Engineer: The target is a bacterial DUF3768 domain-containing protein: MNTEEITKIAALNDEYRRGTRFTVTRGVQEVIDFLGLIQAVRDYANFNEDNDPYGEHAFGKLDWYEETIYWKIDYYDQMLETWHSPLSPDCHRVLTIMLAEEY

The starting antibody Fv, with its heavy chain (HC) and light chain (LC) each numbered sequentially, is: VH: QVQLVQSGAEVKKPGASVKVSCKASGYTFTDYAITWVRQAPGQGLEWMGWIITEYDYTNYAQRLQGRVTMTTDTSTSTAYMELRSLRSDDTAVYYCARINSEPGRSYSYSLDPWGQGTLVTVSS VL: DIQMTQSPSSLSASVGDRVTITCRASQSIRSALNWYQQKPGKAPKLLISAASSLQSGVPSRFSGSGSGTDFTLTISSLQPDDFATYYCQQSLYNRYTFGQGTKLEIK

Modelled complex:
Amino acid sequence: MNTEEITKIAALNDEYRRGTRFTVTRGVQEVIDFLGLIQAVRDYANFNEDNDPYGEHAFGKLDWYEETIYWKIDYYDQMLETWHSPLSPDCHRVLTIMLAEEY
Amino acid sequence: QVQLVQSGAEVKKPGASVKVSCKASGYTFTDYAITWVRQAPGQGLEWMGWIITEYDYTNYAQRLQGRVTMTTDTSTSTAYMELRSLRSDDTAVYYCARINSEPGRSYSYSLDPWGQGTLVTVSS
Amino acid sequence: DIQMTQSPSSLSASVGDRVTITCRASQSIRSALNWYQQKPGKAPKLLISAASSLQSGVPSRFSGSGSGTDFTLTISSLQPDDFATYYCQQSLYNRYTFGQGTKLEIK
Repeated sequence: MNTEEITKIAALNDEYRRGTRFTVTRGVQEVIDFLGLIQAVRDYANFNEDNDPYGEHAFGKLDWYEETIYWKIDYYDQMLETWHSPLSPDCHRVLTIMLAEEY
Repeated sequence: QVQLVQSGAEVKKPGASVKVSCKASGYTFTDYAITWVRQAPGQGLEWMGWIITEYDYTNYAQRLQGRVTMTTDTSTSTAYMELRSLRSDDTAVYYCARINSEPGRSYSYSLDPWGQGTLVTVSS
Repeated sequence: DIQMTQSPSSLSASVGDRVTITCRASQSIRSALNWYQQKPGKAPKLLISAASSLQSGVPSRFSGSGSGTDFTLTISSLQPDDFATYYCQQSLYNRYTFGQGTKLEIK
């Protein structure tokens, strides 16, 4: 995959993460300041070679008070059954926010 | 004039459902979450749940899980609370309230303003 | 869920008295504690947010203090308009909870 395609994937993922759709795990529902956490995930920009080696902006880690939080974007077909290309207009993205211990 | 105006009083029989509306005005509806709180006659305040109006996300009190649904219609700036399988102990005044973040305090929120309340009476 | 316990459940006091109502959380809620006043037949009114921040239009005789688990609402000189029920409420954790209320009667 070339640099131009990776840049487009990152932009699509950033747009999706800043949108209105997400799934949270049971543990995330019990954290301090849930509303603030959702905003922190939207504003996330701490990508580097260790945590984002492919540059897709599809995974992140943040500390939230006493918890370590992961978020990830997965790519599915419209039936949510199999992987689908992140560049496809038919890709269904799923943003999941979870505790590190739930990963 | 930030304002929440609720639908009128309702009388229901046990086993029925009720849907209370809460129309917001004077602010951008999707910038704030809406919570619902009820109060049985002579009793304290019971938190029922909230809905993030911007996100497709709700959270409900454990006691009400499975019987309550909170929704919004962003085109009319209106929040809704539906309570199903009504019992006589669901007789209460139902309030909506806007959830505010506190300036300069990252984790603190408050409830302001409140709607005027909707009396729901469940009687056999 | 966080339990919020108010003391006393009710009290009677005279105009001019200093009144103190306490609220205890079952675990630390830092400073995420609000106080509401409710008069009969009316919706609750926010008095104090973030434990100690007095809301606009609320008389300066009202004050709040505390952090962690123990919080206090104080009315420095009770007025007839202060006859009401007072509630504390935590907002640190997702499922908000209220104290059981303190009914203040002026006598």

Analyst: The structures and outcomes here all come from a predictive model, with no binding measured.

Engineer: Claim: HC Tyr55Gln with LC Asn94Val binds better than the starting design. Agree or disagree?

Analyst: Disagree; it is predicted to bind worse. In CDR-H2, Tyr55 lies against target Thr20, Phe22, Ile38 and Arg42, hydrogen-bonding to the last. Glutamine reaches only the first two. In CDR-L3, valine keeps target Phe34 but cannot replace asparagine's hydrogen bond to the target Gln29 backbone. Either loss could matter, and the start remains the incumbent.

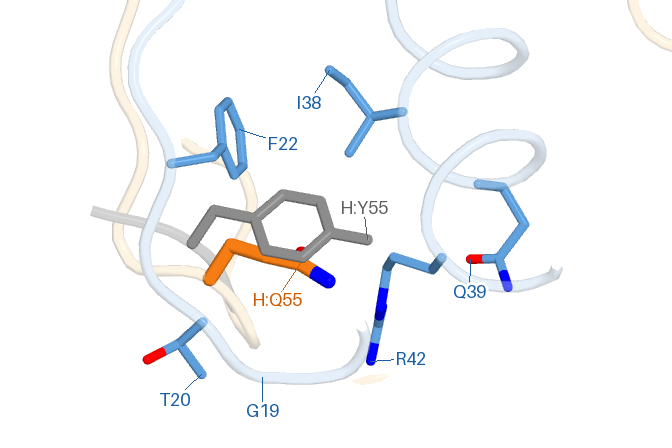
HC Tyr55Gln near target Thr20, Phe22 and Arg42, with the old side chain gray, the new one orange and the target blue. The close-ups each come from a single predicted structure, whose polar contacts are dashed; the text follows the consensus of the predictions, so the two can differ.

Engineer: What's the binding outcome of HC Tyr55Ser with LC Arg95Lys?

Analyst: No meaningful shift is predicted, so the incumbent stays. Serine touches only target Thr20, and lysine drops the CDR-L3 salt bridge to target Glu30. HC Glu54 gains target Thr20, while LC Tyr93 loses target Val31. Apparently neither the ring nor that salt bridge is essential.

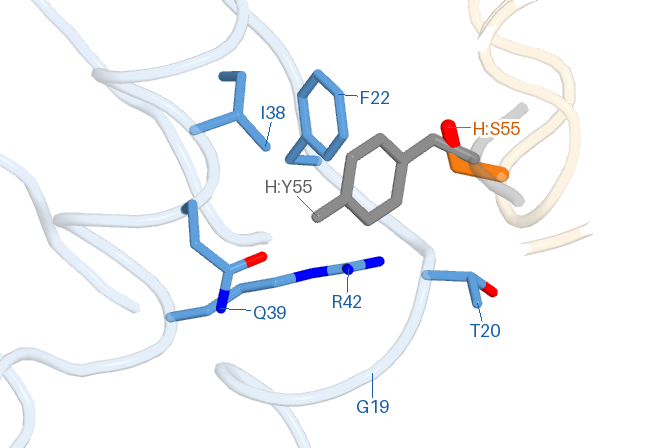
HC Tyr55Ser near target Thr20, Phe22 and Arg42.

Engineer: Do HC Tyr55Leu, HC Ser101Gln and LC Asn94Lys make the binder less effective?

Analyst: No, more effective by prediction, and this mutant becomes the incumbent. Leucine keeps target Thr20 and Phe22. Lysine trades the hydrogen bond for packing against target Gln29, plausibly through its long carbon chain, and retains target Phe34. Position 101 in CDR-H3 has no stable contact either way. LC Arg30 also gains target Ile32, and LC Tyr93 gains target Glu30. The credit cannot be divided.

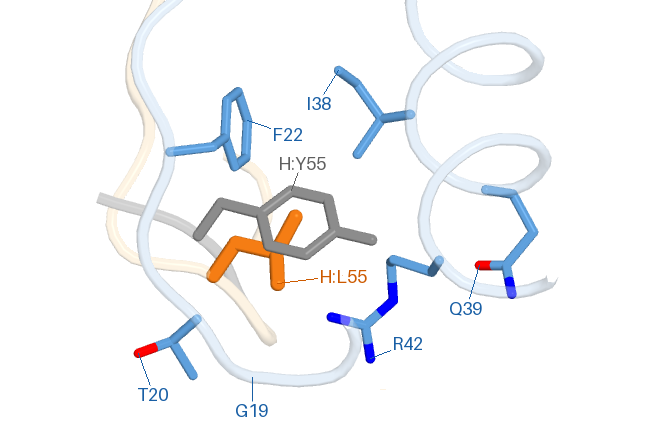
HC Tyr55Leu beside target Thr20, Phe22 and Ile38.

Engineer: Is it correct that adding HC Asp56Gly and HC Ser106Pro outperforms the incumbent?

Analyst: Correct, as modelled, and both carry forward. Position 56 in CDR-H2 has no lasting contact before or after, position 106 in CDR-H3 still just grazes target Asp33 and Tyr65, and LC Tyr93 loses target Glu30. Contacts don't explain the gain. Glycine's freedom or proline's stiffness may suit the loop shapes.

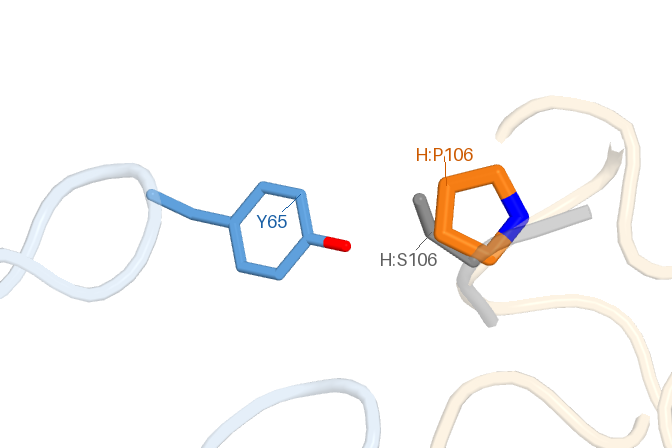
HC Ser106Pro near target Tyr65.

Engineer: Claim: the HC Pro106Thr, HC Tyr109Pro mutant is a better binder. Agree?

Analyst: Disagree; predicted binding is far worse. Tyr109 in CDR-H3 rests on target Asp33 and Leu35 and hydrogen-bonds to Asp33 and the Gly36 backbone. Proline does none of this, the likeliest cause. Threonine only brushes target Asp33, and a new hydrogen bond from HC Gln101 to that residue doesn't compensate.

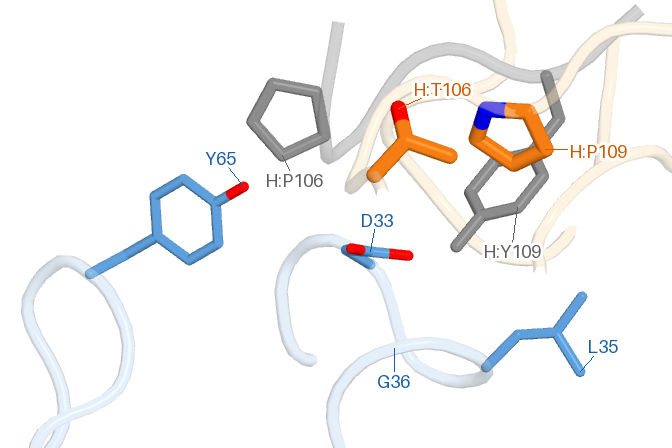
HC Tyr109Pro and HC Pro106Thr near target Asp33, Leu35, Gly36 and Tyr65.

Engineer: What comes of HC Tyr107Ile, LC Arg30Leu and LC Tyr93Val?

Analyst: A large predicted reduction. Isoleucine in CDR-H3 keeps target Tyr65 but loses Asp33. Leucine in CDR-L1 gives up arginine's contact with target Ile32 and, being uncharged, its salt bridge to Glu66. Valine in CDR-L3 leaves target Ile32 and scarcely reaches Glu30 and Val31. Three neighbouring holds weaken together, so none can be singled out.

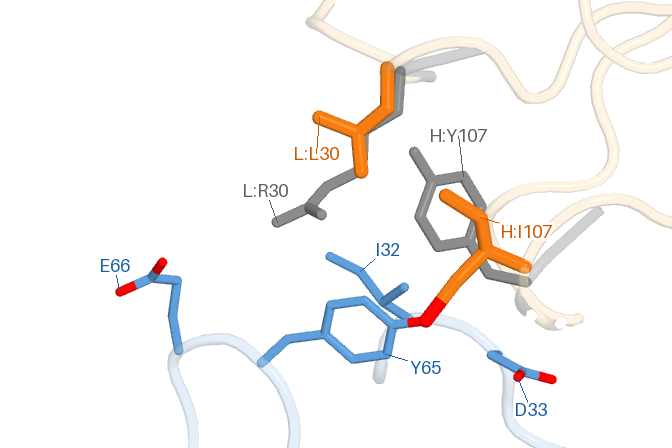
HC Tyr107Ile and LC Arg30Leu around target Ile32, Asp33, Tyr65 and Glu66.

Engineer: Do HC Ser108Ala and LC Arg95Asn render the binder less effective?

Analyst: No, the prediction is more effective, making this the incumbent. Position 108 in CDR-H3 has no stable contact with either side chain. Asparagine gives up the salt bridge to target Glu30, while LC Arg30 gains target Tyr65. That hardly explains the improvement, but the bridge again looks dispensable, perhaps because pairing charges barely repays the cost of removing their water.

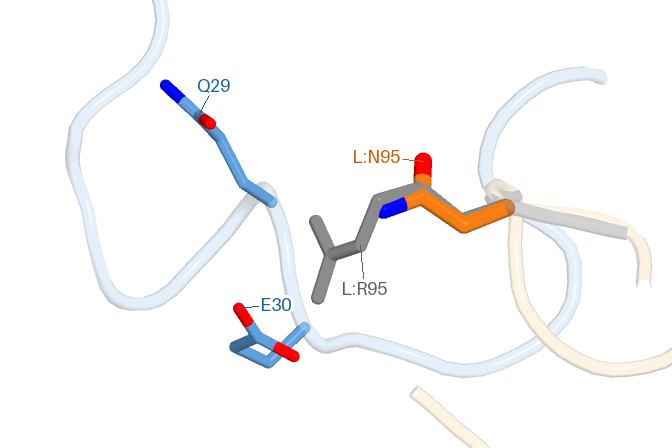
LC Arg95Asn near target Gln29 and Glu30.

Engineer: Is it correct that HC Ile52Leu with HC Tyr57Lys outperforms the incumbent?

Analyst: Incorrect; it is predicted to underperform badly. Both sit in CDR-H2, where position 52 keeps target Leu35. Tyr57 spans target Phe22 and Phe34, whereas lysine touches only Phe22, adding a hydrogen bond to its backbone. A flexible, charged chain is probably a poor substitute for a ring against two phenylalanines.

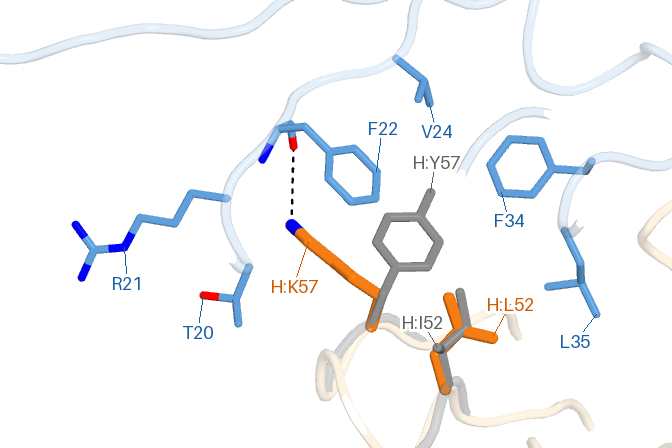
HC Tyr57Lys and HC Ile52Leu near target Phe22, Phe34 and Leu35.

Engineer: Claim: HC Leu55Gln, HC Tyr57Met and LC Tyr93Leu together bind better. Agree?

Analyst: Disagree; the model has them binding worse, so none is kept. Glutamine exchanges leucine's current contacts, target Thr20 and Arg42, for a backbone hydrogen bond to Arg21. Methionine holds target Phe34 and finds Ile38 but loses Phe22. LC Leu93 only skims target Glu30, Val31 and Ile32, which tyrosine covers. New contacts from HC Ile52, Glu54 and Ile99 apparently fall short of replacing these.

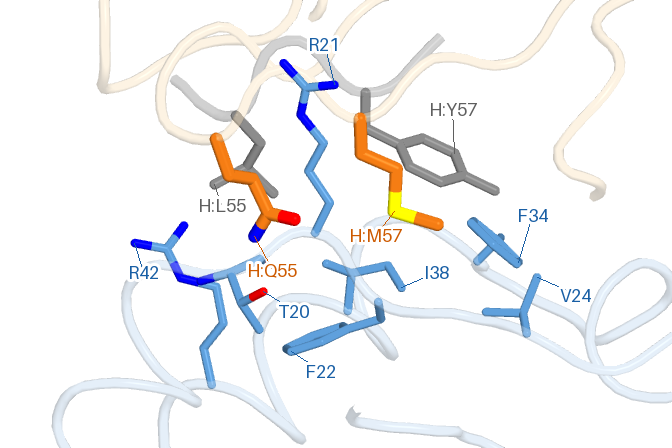
HC Leu55Gln and HC Tyr57Met near target Thr20, Arg21, Phe22 and Phe34.

Engineer: What's the outcome of HC Tyr57Leu with HC Tyr109Met?

Analyst: A steep drop in predicted binding. The model cannot place this mutant reliably, so its contacts are unknown. Plausibly it suffers from losing both the ring against target Phe22 and Phe34 and the hydrogen bonds to Asp33 and Gly36.

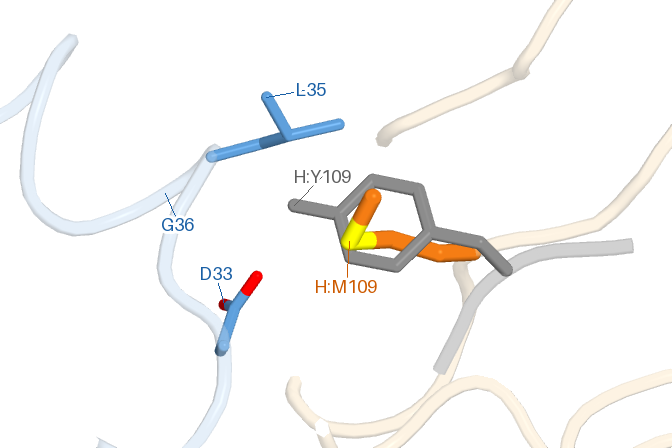
HC Tyr109Met near target Asp33, Leu35 and Gly36.

Engineer: Do HC Tyr57Val, LC Tyr93His and LC Tyr96Phe make it less effective?

Analyst: Yes, much less, by prediction. Valine keeps target Phe22 but seems too short for Phe34. Histidine swaps packing along target Glu30 to Ile32 for a hydrogen bond to the Glu30 backbone, and LC Arg30 also loses target Ile32. Position 96 in CDR-L3 grazes target Leu35 either way. Lost nonpolar contact is the probable cost.

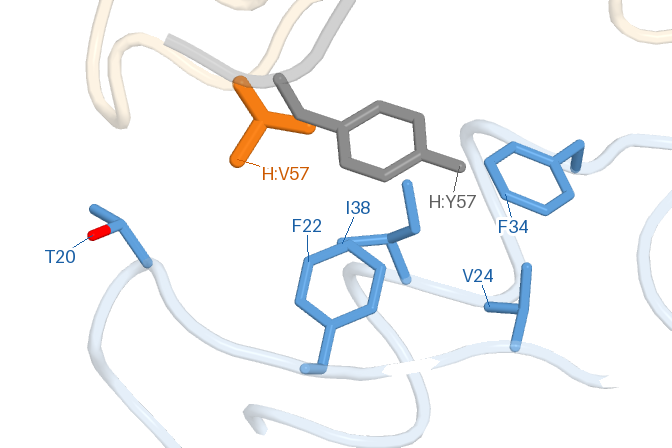
HC Tyr57Val near target Phe22, Val24 and Phe34.

Engineer: Is it correct that HC Tyr57His with HC Tyr107Leu outperforms the incumbent?

Analyst: Incorrect; it underperforms in the model. Histidine's smaller, more polar ring retains target Phe22 but not Phe34. Leucine preserves contact with target Asp33 and Tyr65, although LC Arg30 loses that tyrosine and HC Ile99 gains target Leu35. Either substitution could be responsible.

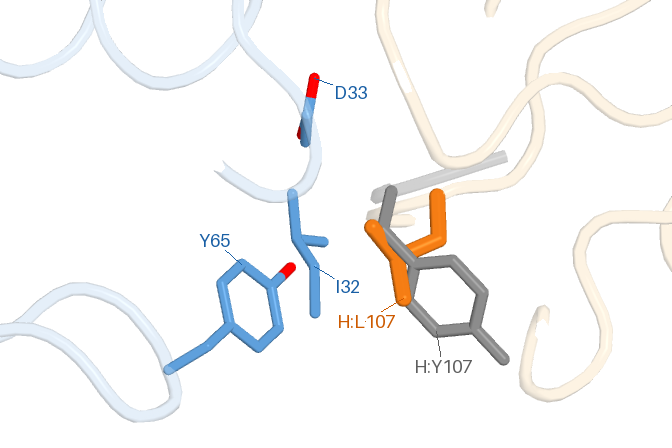
HC Tyr107Leu near target Ile32, Asp33 and Tyr65.

Engineer: Claim: the HC Leu55Ile, HC Pro106Val mutant is a better binder. Agree?

Analyst: Disagree; predicted binding is about equal, and the incumbent stays. Isoleucine keeps target Thr20 and trades Arg42 for Phe22. Valine brushes target Asp33, as proline does, and also Tyr65. Both positions seem tolerant of similar nonpolar side chains.

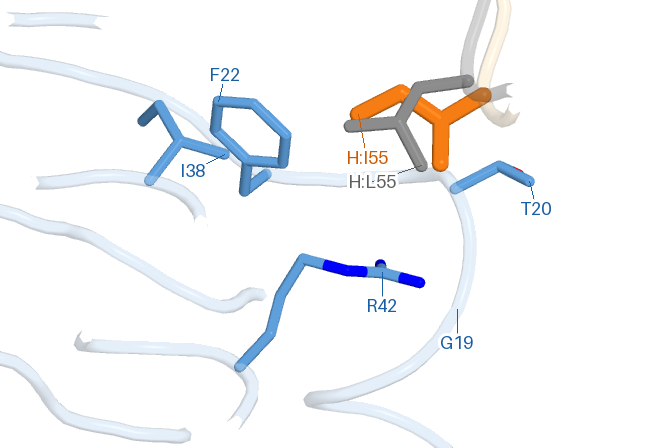
HC Leu55Ile near target Thr20, Phe22 and Arg42.

Engineer: What results from HC Tyr109Phe with LC Tyr93Arg?

Analyst: A large reduction is expected. Phenylalanine still touches target Asp33 but, lacking the hydroxyl, makes neither hydrogen bond, and it loses Leu35. Arginine replaces the packing on target Glu30 to Ile32 with a hydrogen bond to the Glu30 backbone. The hydroxyl looks valuable, though this pairing doesn't isolate it.

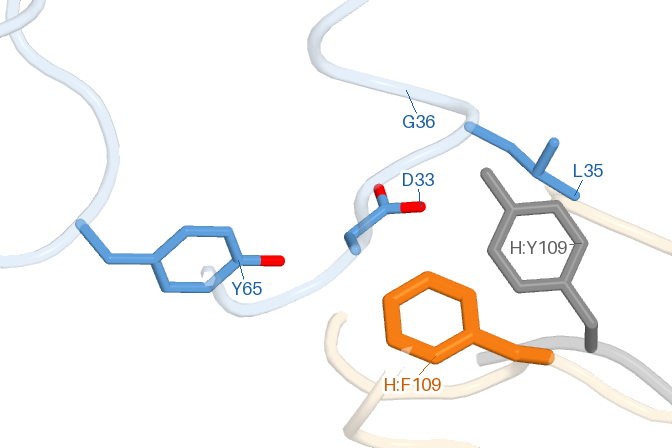
HC Tyr109Phe near target Asp33, Leu35 and Gly36.

Engineer: Do HC Tyr57Phe and HC Tyr107Arg render the binder less effective?

Analyst: Yes, less effective as computed. Phenylalanine keeps both target Phe22 and Phe34, so suspicion falls on arginine, which replaces packing against target Asp33 and Tyr65 with a backbone hydrogen bond to Asp33. HC Pro106 gains target Ile32 and Tyr65, while LC Arg30 loses the latter. A cost from the missing hydroxyl at 57 remains possible.

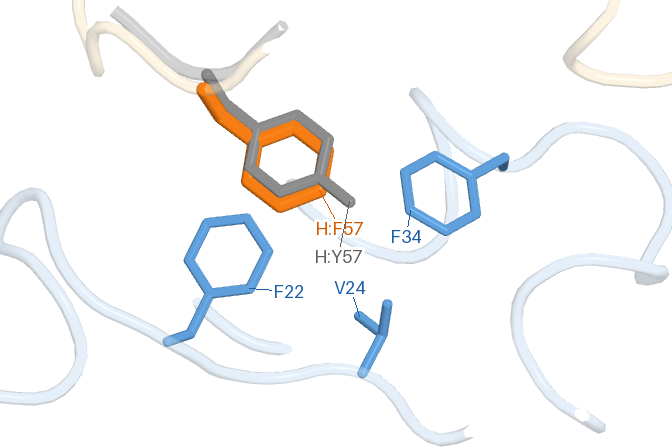
HC Tyr57Phe near target Phe22, Val24 and Phe34.

Engineer: Is it correct that HC Tyr57Ser with LC Leu92Trp outperforms the incumbent?

Analyst: Incorrect; it is predicted to fall far short, with no trustworthy placement on the target. Serine is probably too small to span target Phe22 and Phe34. Leu92 in CDR-L3 sits against target Ile32 and makes a backbone-to-backbone hydrogen bond with Asp33, an arrangement bulky tryptophan might disturb.

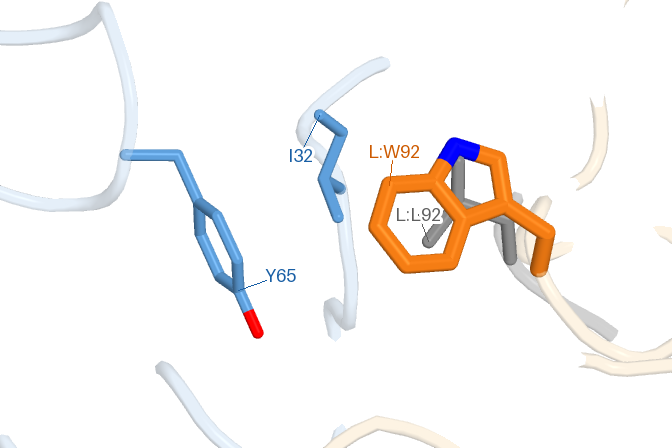
LC Leu92Trp near target Ile32 and Tyr65.

Engineer: Which design is best overall?

Analyst: The incumbent, carrying HC Tyr55Leu, Asp56Gly, Ser101Gln, Ser106Pro and Ser108Ala, plus LC Asn94Lys and Arg95Asn. It is predicted to bind far better than the start, with a confidently modelled interface. Its sequence is: VH: QVQLVQSGAEVKKPGASVKVSCKASGYTFTDYAITWVRQAPGQGLEWMGWIITELGYTNYAQRLQGRVTMTTDTSTSTAYMELRSLRSDDTAVYYCARINQEPGRPYAYSLDPWGQGTLVTVSS VL: DIQMTQSPSSLSASVGDRVTITCRASQSIRSALNWYQQKPGKAPKLLISAASSLQSGVPSRFSGSGSGTDFTLTISSLQPDDFATYYCQQSLYKNYTFGQGTKLEIK

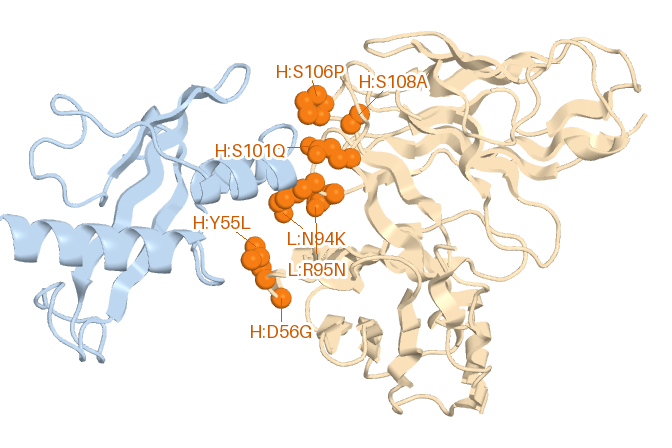
The whole final complex, with the target pale blue, the binder pale orange and side chains changed from the start as orange spheres.

Engineer: What does this target want from a binder?

Analyst: The predictions favor broad aromatic and nonpolar cover of target Phe22, Phe34 and Leu35, supplied by HC Trp50, Ile52 and Tyr57. They favor HC Tyr109, whose hydroxyl can bond to target Asp33 and Gly36, and HC Tyr107 against target Asp33 and Tyr65. Along target Gln29 to Asp33, they favor the packing of LC Leu92, Tyr93 and Lys94. LC Arg30 and HC Glu54 keep their salt bridges to target Glu66 and Arg42, while the one to Glu30 appears expendable.

There is latitude at HC 55, where leucine or isoleucine serves, and at HC 106. Avoid trading the tyrosines at HC 57, 107 and 109 or LC 93 for smaller or charged side chains, even for a new hydrogen bond. Every mutant replacing one of them has weaker predicted binding, though substitutions always come in groups, so each position's share remains an inference.